Researcher: An isoleucine near the N terminus of the target, a cytoplasmic protein from Pseudomonadota, meets both CDR2 and CDR3 of the starting nanobody.

The target sequence: MNPDILEKLVTMKMPFGKHAGRALADLPGNYLAWFAREGFPKSELGQLLELMHTLDHNGLRGLLAPIQKAHGMTSRLREND

The starting nanobody: DVQLVESGGGLVHPGGSLRLSCAASGRTSSINVTGWFRQAPGKDREFVAAILWVVDFSYYADSVQGRFTISRDNDKNSVYLQMNSLKPEDTAVYYCAALLSWMLSTDESGYDYWGRGTQVTVSS

This is the structural model for those sequences.
């Protein structure tokens, strides 16, 4: 069973680079913009980074808030788990 | 309610192309995600591609990335799947599905409405 793509933005961690270990949904906009200029990887990670960039560029990061709350991914909600 | 009708399936030789259409009717302004799934004989239904309407973002299964393109036409309430470089393993019944929330999903259980399917056969 494949997980929800938006859910993967919240749960998957960046596997390399300056922001390794951060959830994809928490990556800075300028970091995502660098990928947009240089090219996203040809992989699932690349498609997820492109989606995250697209949401960020359109001011739609807030669409992820219900998903983050459901997984306890804010620092407060995570601590409560 | 939403009704979905697929069309454009058929028989094609390997390396060929087909374009599937998914026409929506009913409460179409409520659709936020449209996806394509496929089912080969004896196999589970599997995700192919989806489009998130709010930002025109498309997502693809690994097996079709680079060969298939999903797109939409708001004026015609339609979503298309352009299938290029077709292989015998692409043979399946292709289903259009719609989700009224903007929660893009690759899981069939997440979709609210389904079409009846259109057969695609890739054979020598």
């Amino acid at each position: 069973m494949n997980p929800d793509i938006l859910e993967k933005l919240v749960t998957m961690k960046m596997p390399f680079g300056k922001h390794a270990g951060r959830a994809l949904a928490d990556l800075p906009g300028n970091y995502l913009a660098w990928f947009a200029r240089e090219g996203f990887p040809k992989s699932e990670l690349g498609q997820l980074l492109e989606l995250m960039h697209t949401l960020d560029h359109n001011g739609l990061r807030g669409l992820l808030a219900p998903i983050q709350k459901a997984h306890g991914m804010t620092s407060r909600l995570r601590e409560n788990d | 309610d939403v009704q979905l009708v697929e069309s454009g399936g058929g028989l094609v030789h390997p390396g060929g192309s087909l374009r599937l259409s998914c026409a929506a009717s009913g409460r179409t302004s409520s659709i936020n995600v449209t996806g394509w799934f496929r089912q080969a004989p004896g196999k589970d239904r599997e995700f192919v591609a989806a489009i998130l309407w709010v930002v025109d973002f498309s997502y693809y299964a690994d097996s079709v990335q680079g060969r298939f393109t999903i797109s939409r036409d708001n004026d015609k309430n339609s979503v298309y799947l352009q299938m290029n470089s077709l292989k015998p393993e692409d043979t399946a019944v292709y289903y259009c599905a719609a989700l009224l929330s903007w929660m893009l999903s690759t899981d069939e259980s997440g979709y609210d409405y389904w079409g009846r399917g259109t057969q695609v056969t890739v054979s020598s």

How do they fit together?

Modeller: Every structure here, like every gain, loss or neutral effect, is a computational estimate rather than a measurement. Numbering runs sequentially along each chain, with no antibody scheme.

That isoleucine, target I5, touches binder Y59, L104 and T106, and shares a backbone hydrogen bond with L104. In CDR2, V55 rests against target T54 and N58, and F57 against E50 and L51. Target Q47 meets binder Y59 and hydrogen-bonds with framework residues Y60 and Q65.

Researcher: In CDR3, W102 lies against target L6 and L63, while D107 grazes M1 and N2. How would you classify W102L with D107S?

Modeller: Strongly affinity-enhancing in the prediction, so both substitutions are kept. L102 retains both leucine contacts, and S107 settles against target N2 and P3. Leucine may fit the hydrophobic patch more easily, and losing a negative charge near target D4 may help, but their shares cannot be separated.

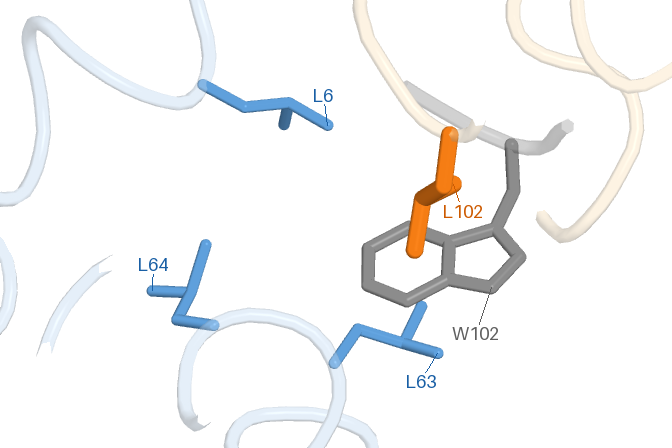
W102L beside target L6, L63 and L64, with the old side chain gray, the new one orange and target residues blue. These views use one predicted model apiece and draw its polar contacts as dashes; the text counts only contacts that most of the models share.

Researcher: Binder S109 hydrogen-bonds to target N2, which G110 brushes. How does S109Q with G110S rank against the best design so far?

Modeller: Above it in predicted binding, and both carry forward. Neither new residue keeps a steady target contact, but binder T106 gains a backbone hydrogen bond with target P3. The benefit may come through loop shape.

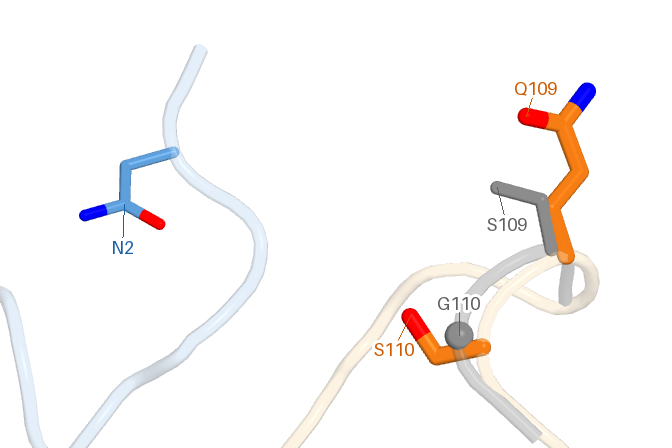
S109Q and G110S with target N2.

Researcher: Binder D56 has no lasting target contact, and M103 rests on target D4. Is D56N with M103L harmful or helpful?

Modeller: Very harmful, as modelled. L103 still meets D4 and N56 stays unengaged, but target P3 loses its hydrogen bond with T106 and its contact with S107. Replacing the flexible methionine may shift CDR3, though D56N could contribute.

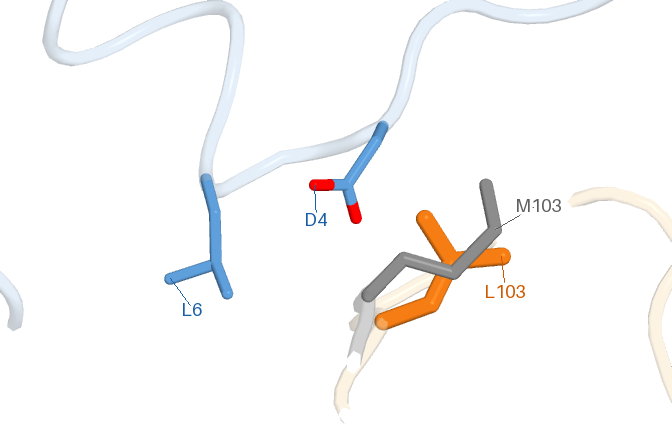
M103L with target D4 and L6.

Researcher: Binder S105 only skims target P3 and D4. If a mutant combined S105T with M103L, at that same D4 contact, would it beat the best design so far?

Modeller: Probably not; it is expected to fall far short. It has no reliable placement on the target, so its contacts cannot be read. M103L is a recurring suspect, but is not isolated.

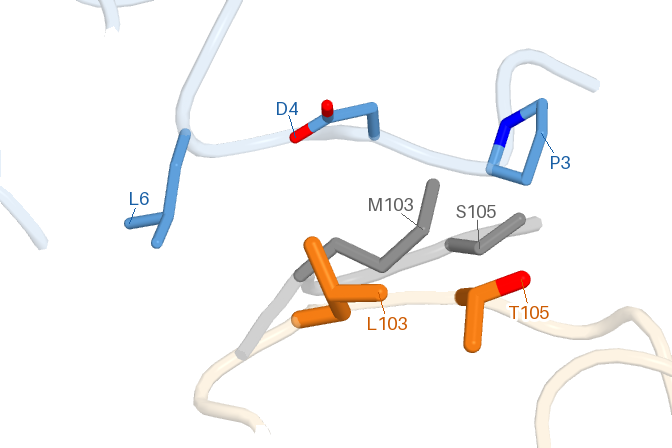
S105T and M103L with target P3, D4 and L6.

Researcher: True or false: M103L, beside target D4, plus Q109E, at a position without steady contact, changes binding very little.

Modeller: False; predicted binding deteriorates sharply. L103 gives up D4 and only grazes target L6, while E109 brushes N2. Binder Y59 also loses a hydrogen bond it makes to target E44 in the best design so far. Losses with different partners suggest leucine suits position 103 poorly.

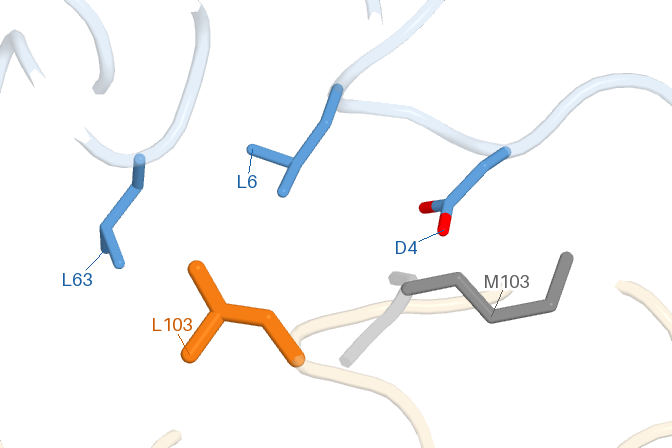
M103L with target D4, L6 and L63.

Researcher: How would you classify S105T with Q109E, changing the serine near target P3 and D4 and the unengaged glutamine?

Modeller: Strongly affinity-reducing, by prediction, with no dependable bound arrangement. Threonine's extra methyl group may disturb the loop, or glutamate may be unwelcome near an acidic stretch of the target.

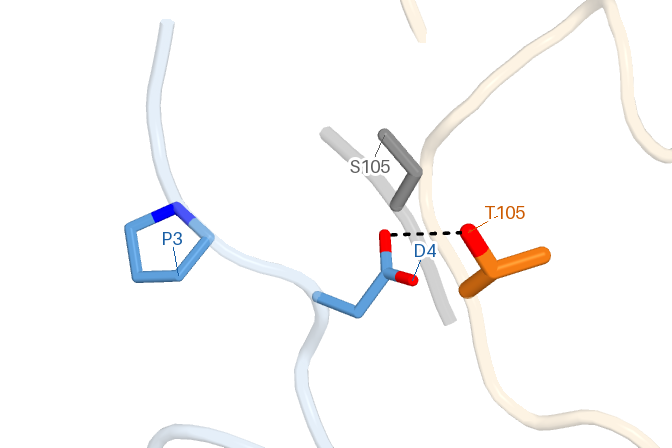
S105T with target P3 and D4.

Researcher: Binder S58 lightly touches target Q47. Where does S58A rank when paired with S105T, at the edge of P3 and D4?

Modeller: Far below the best design so far in computed binding. The mutant's position on the target is uncertain. S105T is the likelier cause, given its other pairings, though S58A is not cleared.

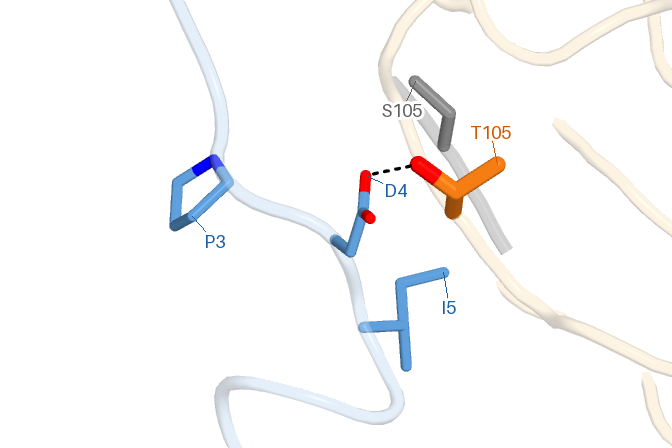
S105T with target P3, D4 and I5.

Researcher: Binder Y59 lies against target I5 and Q47 and hydrogen-bonds to E44, while M103 covers D4. Does Y59N with M103S harm or help the complex?

Modeller: It is predicted to harm it greatly, and no trustworthy docking emerges. Both substitutions put small polar groups in place of larger side chains, plausibly removing packing from both loops at once.

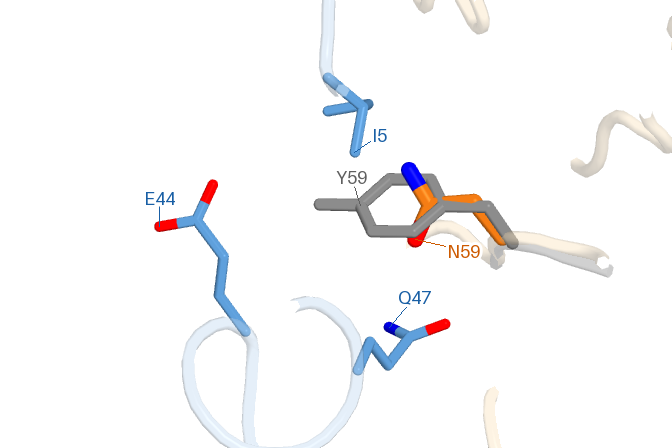
Y59N, laid onto the earlier design's pose, with target I5, E44 and Q47.

Researcher: Binder V55 contacts target T54 and N58, and F57 contacts E50 and L51. Would V55Q with F57Y, if built, outdo the best design so far?

Modeller: Probably not; modelled binding is far weaker, with no clear placement. Both add polar groups where hydrophobic side chains meet the target helix, and burying those groups may be costly.

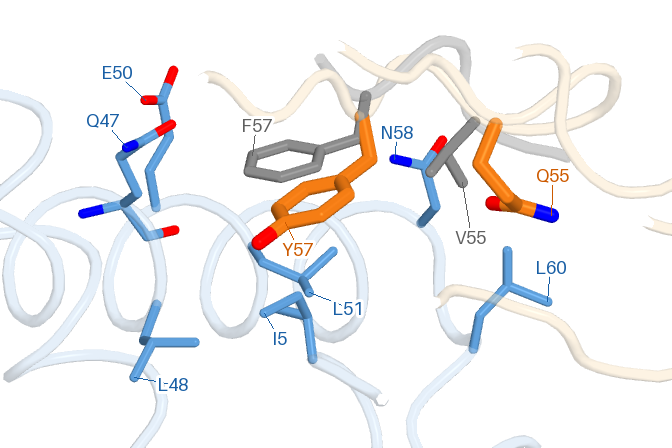
F57Y and V55Q, laid onto the earlier design's pose, with target residues including E50, L51 and N58.

Researcher: Binder V54 just reaches target L60 and L63, and Y59 meets I5, Q47 and E44. True or false: V54I with Y59F makes little difference.

Modeller: True, in the prediction, so neither is adopted. I54 sits against L60, while F59 keeps I5 and Q47 but lacks the hydroxyl that bonds to E44. Either both effects are small or they cancel.

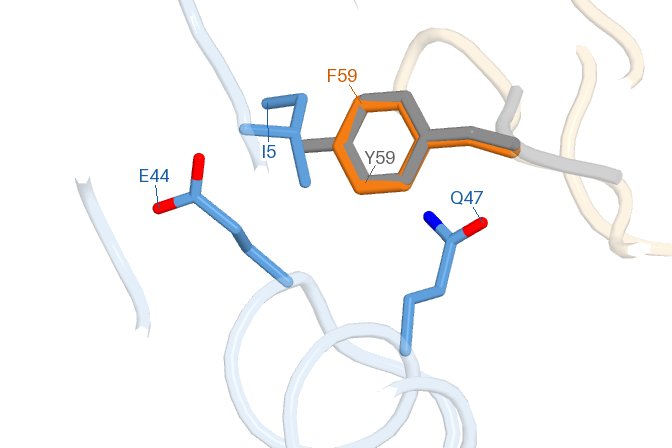
Y59F with target I5, E44 and Q47.

Researcher: How would you classify V54I with S105T, changing the light contacts with target L60 and L63 and with P3 and D4?

Modeller: Heavily affinity-reducing, as computed, and the complex is too uncertain to describe. Since V54I is tolerated alongside Y59F, suspicion falls on S105T.

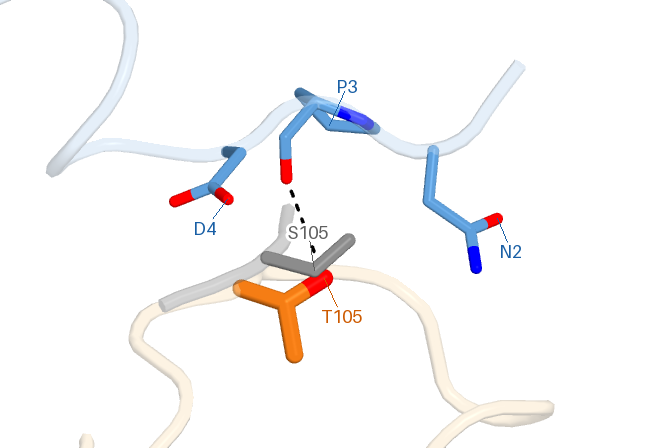
S105T with target N2, P3 and D4.

Researcher: Binder M103 leans on target D4, and S105 skirts P3 and D4. Where does M103I with S105T rank?

Modeller: Far below the best design so far in predicted binding. I103 still lies on D4 and T105 grazes it, but the hydrogen bonds from binder T106 to target P3 and from Y59 to E44 disappear, as does Q65's packing against Q47. Side chains that branch next to the backbone may distort CDR3 and shift the whole binder.

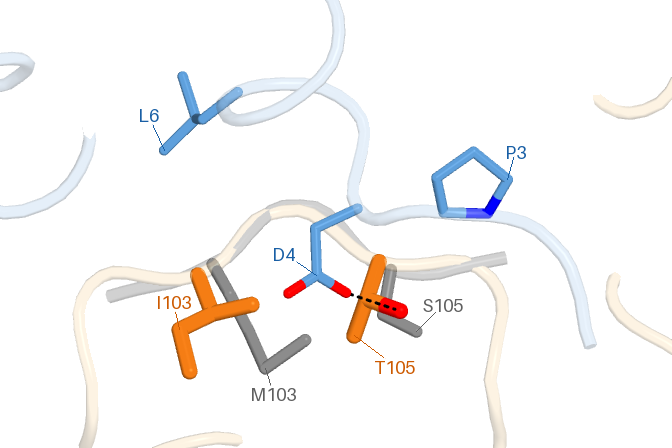
M103I and S105T with target P3, D4 and L6.

Researcher: Is F57L, at the contact with target E50 and L51, harmful or helpful together with S105G, near P3 and D4?

Modeller: Very harmful, by the prediction, leaving no convincing bound structure. Leucine lacks the ring's broad face, and glycine may loosen CDR3; either could be responsible.

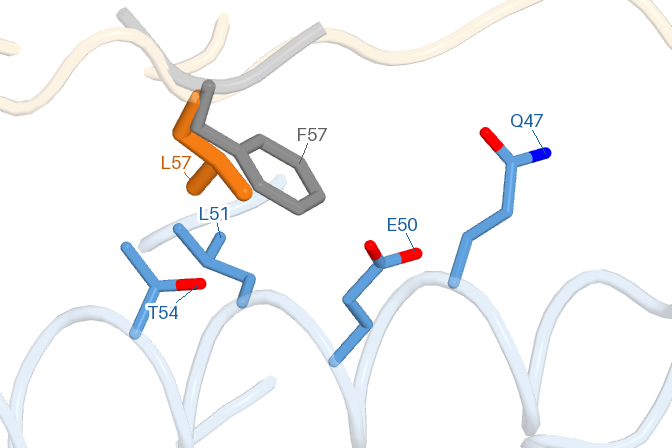
F57L, laid onto the earlier design's pose, with target Q47, E50, L51 and T54.

Researcher: Binder V54 brushes target L60 and L63, while F57 covers E50 and L51. Would a mutant with V54F and F57Y beat the best design so far?

Modeller: Probably not; it is expected to bind far more weakly, and its placement is unreliable. Phenylalanine may be too bulky at position 54, although F57Y also features in the loss with V55Q.

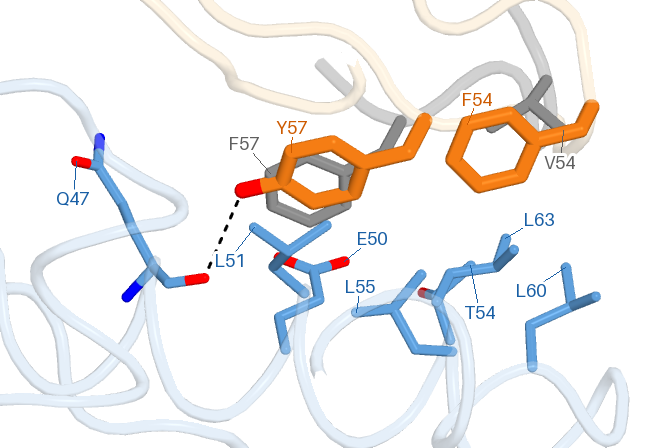
F57Y and V54F with target residues including E50, L51, L60 and L63.

Researcher: Binder W53 makes no steady target contact, and V54 only skims target L60 and L63. True or false: W53H with V54I hardly changes binding.

Modeller: False; predicted binding improves, and this becomes the best design so far. I54 rests against L60 and H53 stays unengaged, while binder Y59 loses its bond to target E44 and L102 its contact with L63. Isoleucine's extra reach may help, but V54I brings no net gain in its other pairings. W53H may therefore contribute in a way the contacts do not explain.

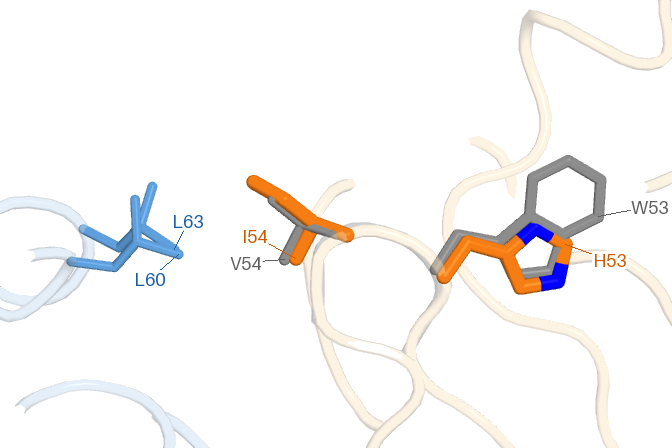
V54I and W53H with target L60 and L63.

Researcher: On this new background, S105 still grazes target P3 and D4, and Q109 remains unengaged. How would you classify S105T with Q109E here?

Modeller: Again strongly affinity-reducing in the model. T105 brushes target N2 and P3, and E109 finds no steady partner. Binder T106 loses both its bond with P3 and its contact with I5, and Q65 comes off Q47. This fits the idea that threonine at 105 displaces its neighbour.

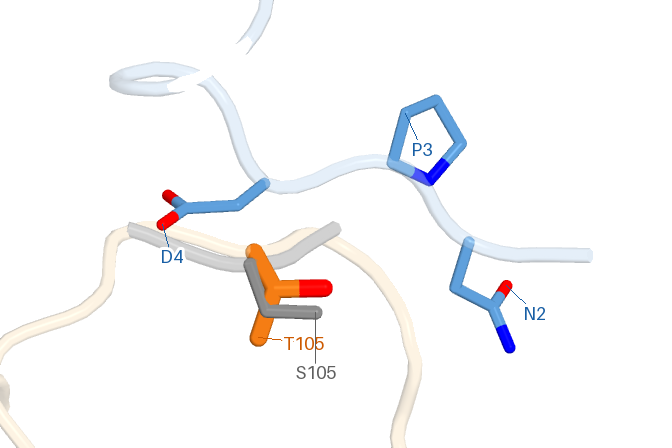
S105T with target N2, P3 and D4.

Researcher: Binder F57 sits on target E50 and L51, and M103 on D4. Is F57H with M103H harmful or helpful?

Modeller: Very harmful to predicted binding. H57 keeps both contacts and adds packing and a hydrogen bond with target T54, while H103 still meets D4. However, binder T106 and S107 lose their hold on target P3. The new bond apparently cannot offset a disturbed CDR3, a more polar ring against L51, or both.

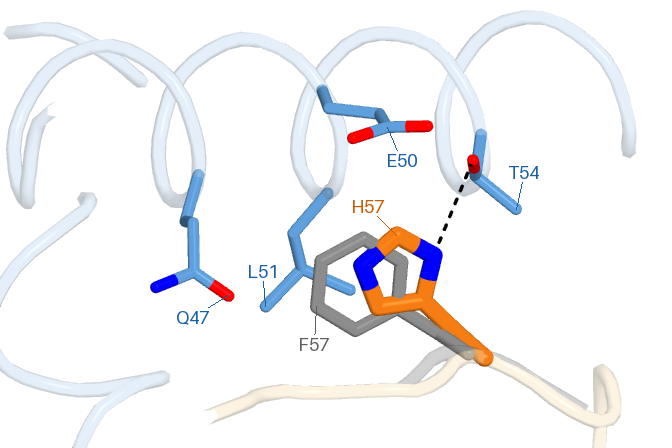
F57H with target Q47, E50, L51 and T54.

Researcher: How does F57L with S58H rank, replacing the ring on target E50 and L51 and the serine that grazes Q47?

Modeller: Far below the best design so far in computed binding, with no settled orientation. Every mutant that replaces F57 fares badly, suggesting a need for its nonpolar ring, though each carries a second substitution.

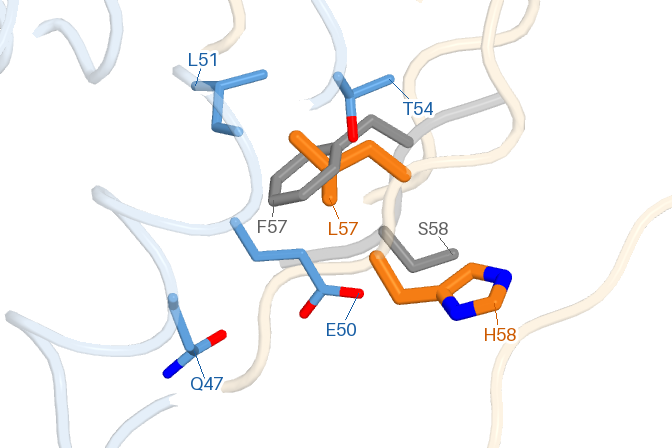
F57L and S58H with target Q47, E50, L51 and T54.

Researcher: Which design is best overall?

Modeller: The one carrying W53H, V54I, W102L, D107S, S109Q and G110S. It is predicted to bind far better than the starting nanobody, with a confidently modelled interface.

Its sequence: DVQLVESGGGLVHPGGSLRLSCAASGRTSSINVTGWFRQAPGKDREFVAAILHIVDFSYYADSVQGRFTISRDNDKNSVYLQMNSLKPEDTAVYYCAALLSLMLSTSEQSYDYWGRGTQVTVSS

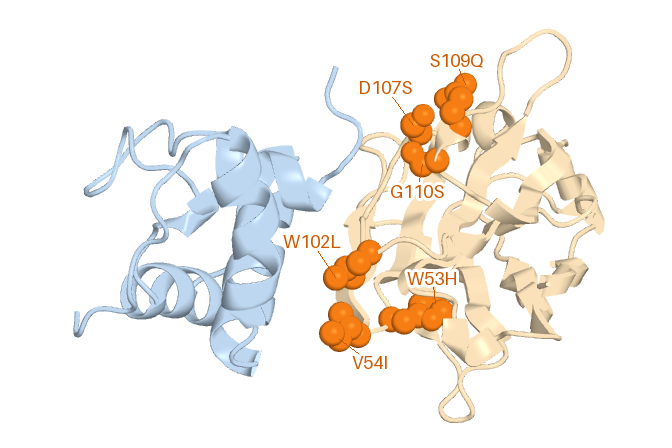
The whole final complex, with the target pale blue, the binder pale orange and side chains that differ from the start as orange spheres.

Researcher: What does this target want from a binder?

Modeller: The predictions favor hydrophobic CDR2 side chains along the target's helices: I54 on L60, V55 on T54 and N58, and phenylalanine at 57 on E50 and L51. An aromatic ring at binder position 59 covers target I5 and Q47, and its hydrogen bond to E44 appears dispensable. Framework Y60 and Q65 also hold Q47.

They also favor a CDR3 that follows the target's N-terminal backbone. Binder L104 hydrogen-bonds with D4 and I5, T106 with P3, and both lie against I5. Methionine at 103 covers target D4, while serine is preferred at 105 and, against P3, at 107. Leucine at 102 accompanies that S107 gain, though it is not a main contact in the final design.

The predictions argue against replacing binder F57 or M103, against threonine or glycine at 105, and against anything that pulls T106 away from target P3. Because the substitutions all come in pairs, these preferences for single positions remain inferences.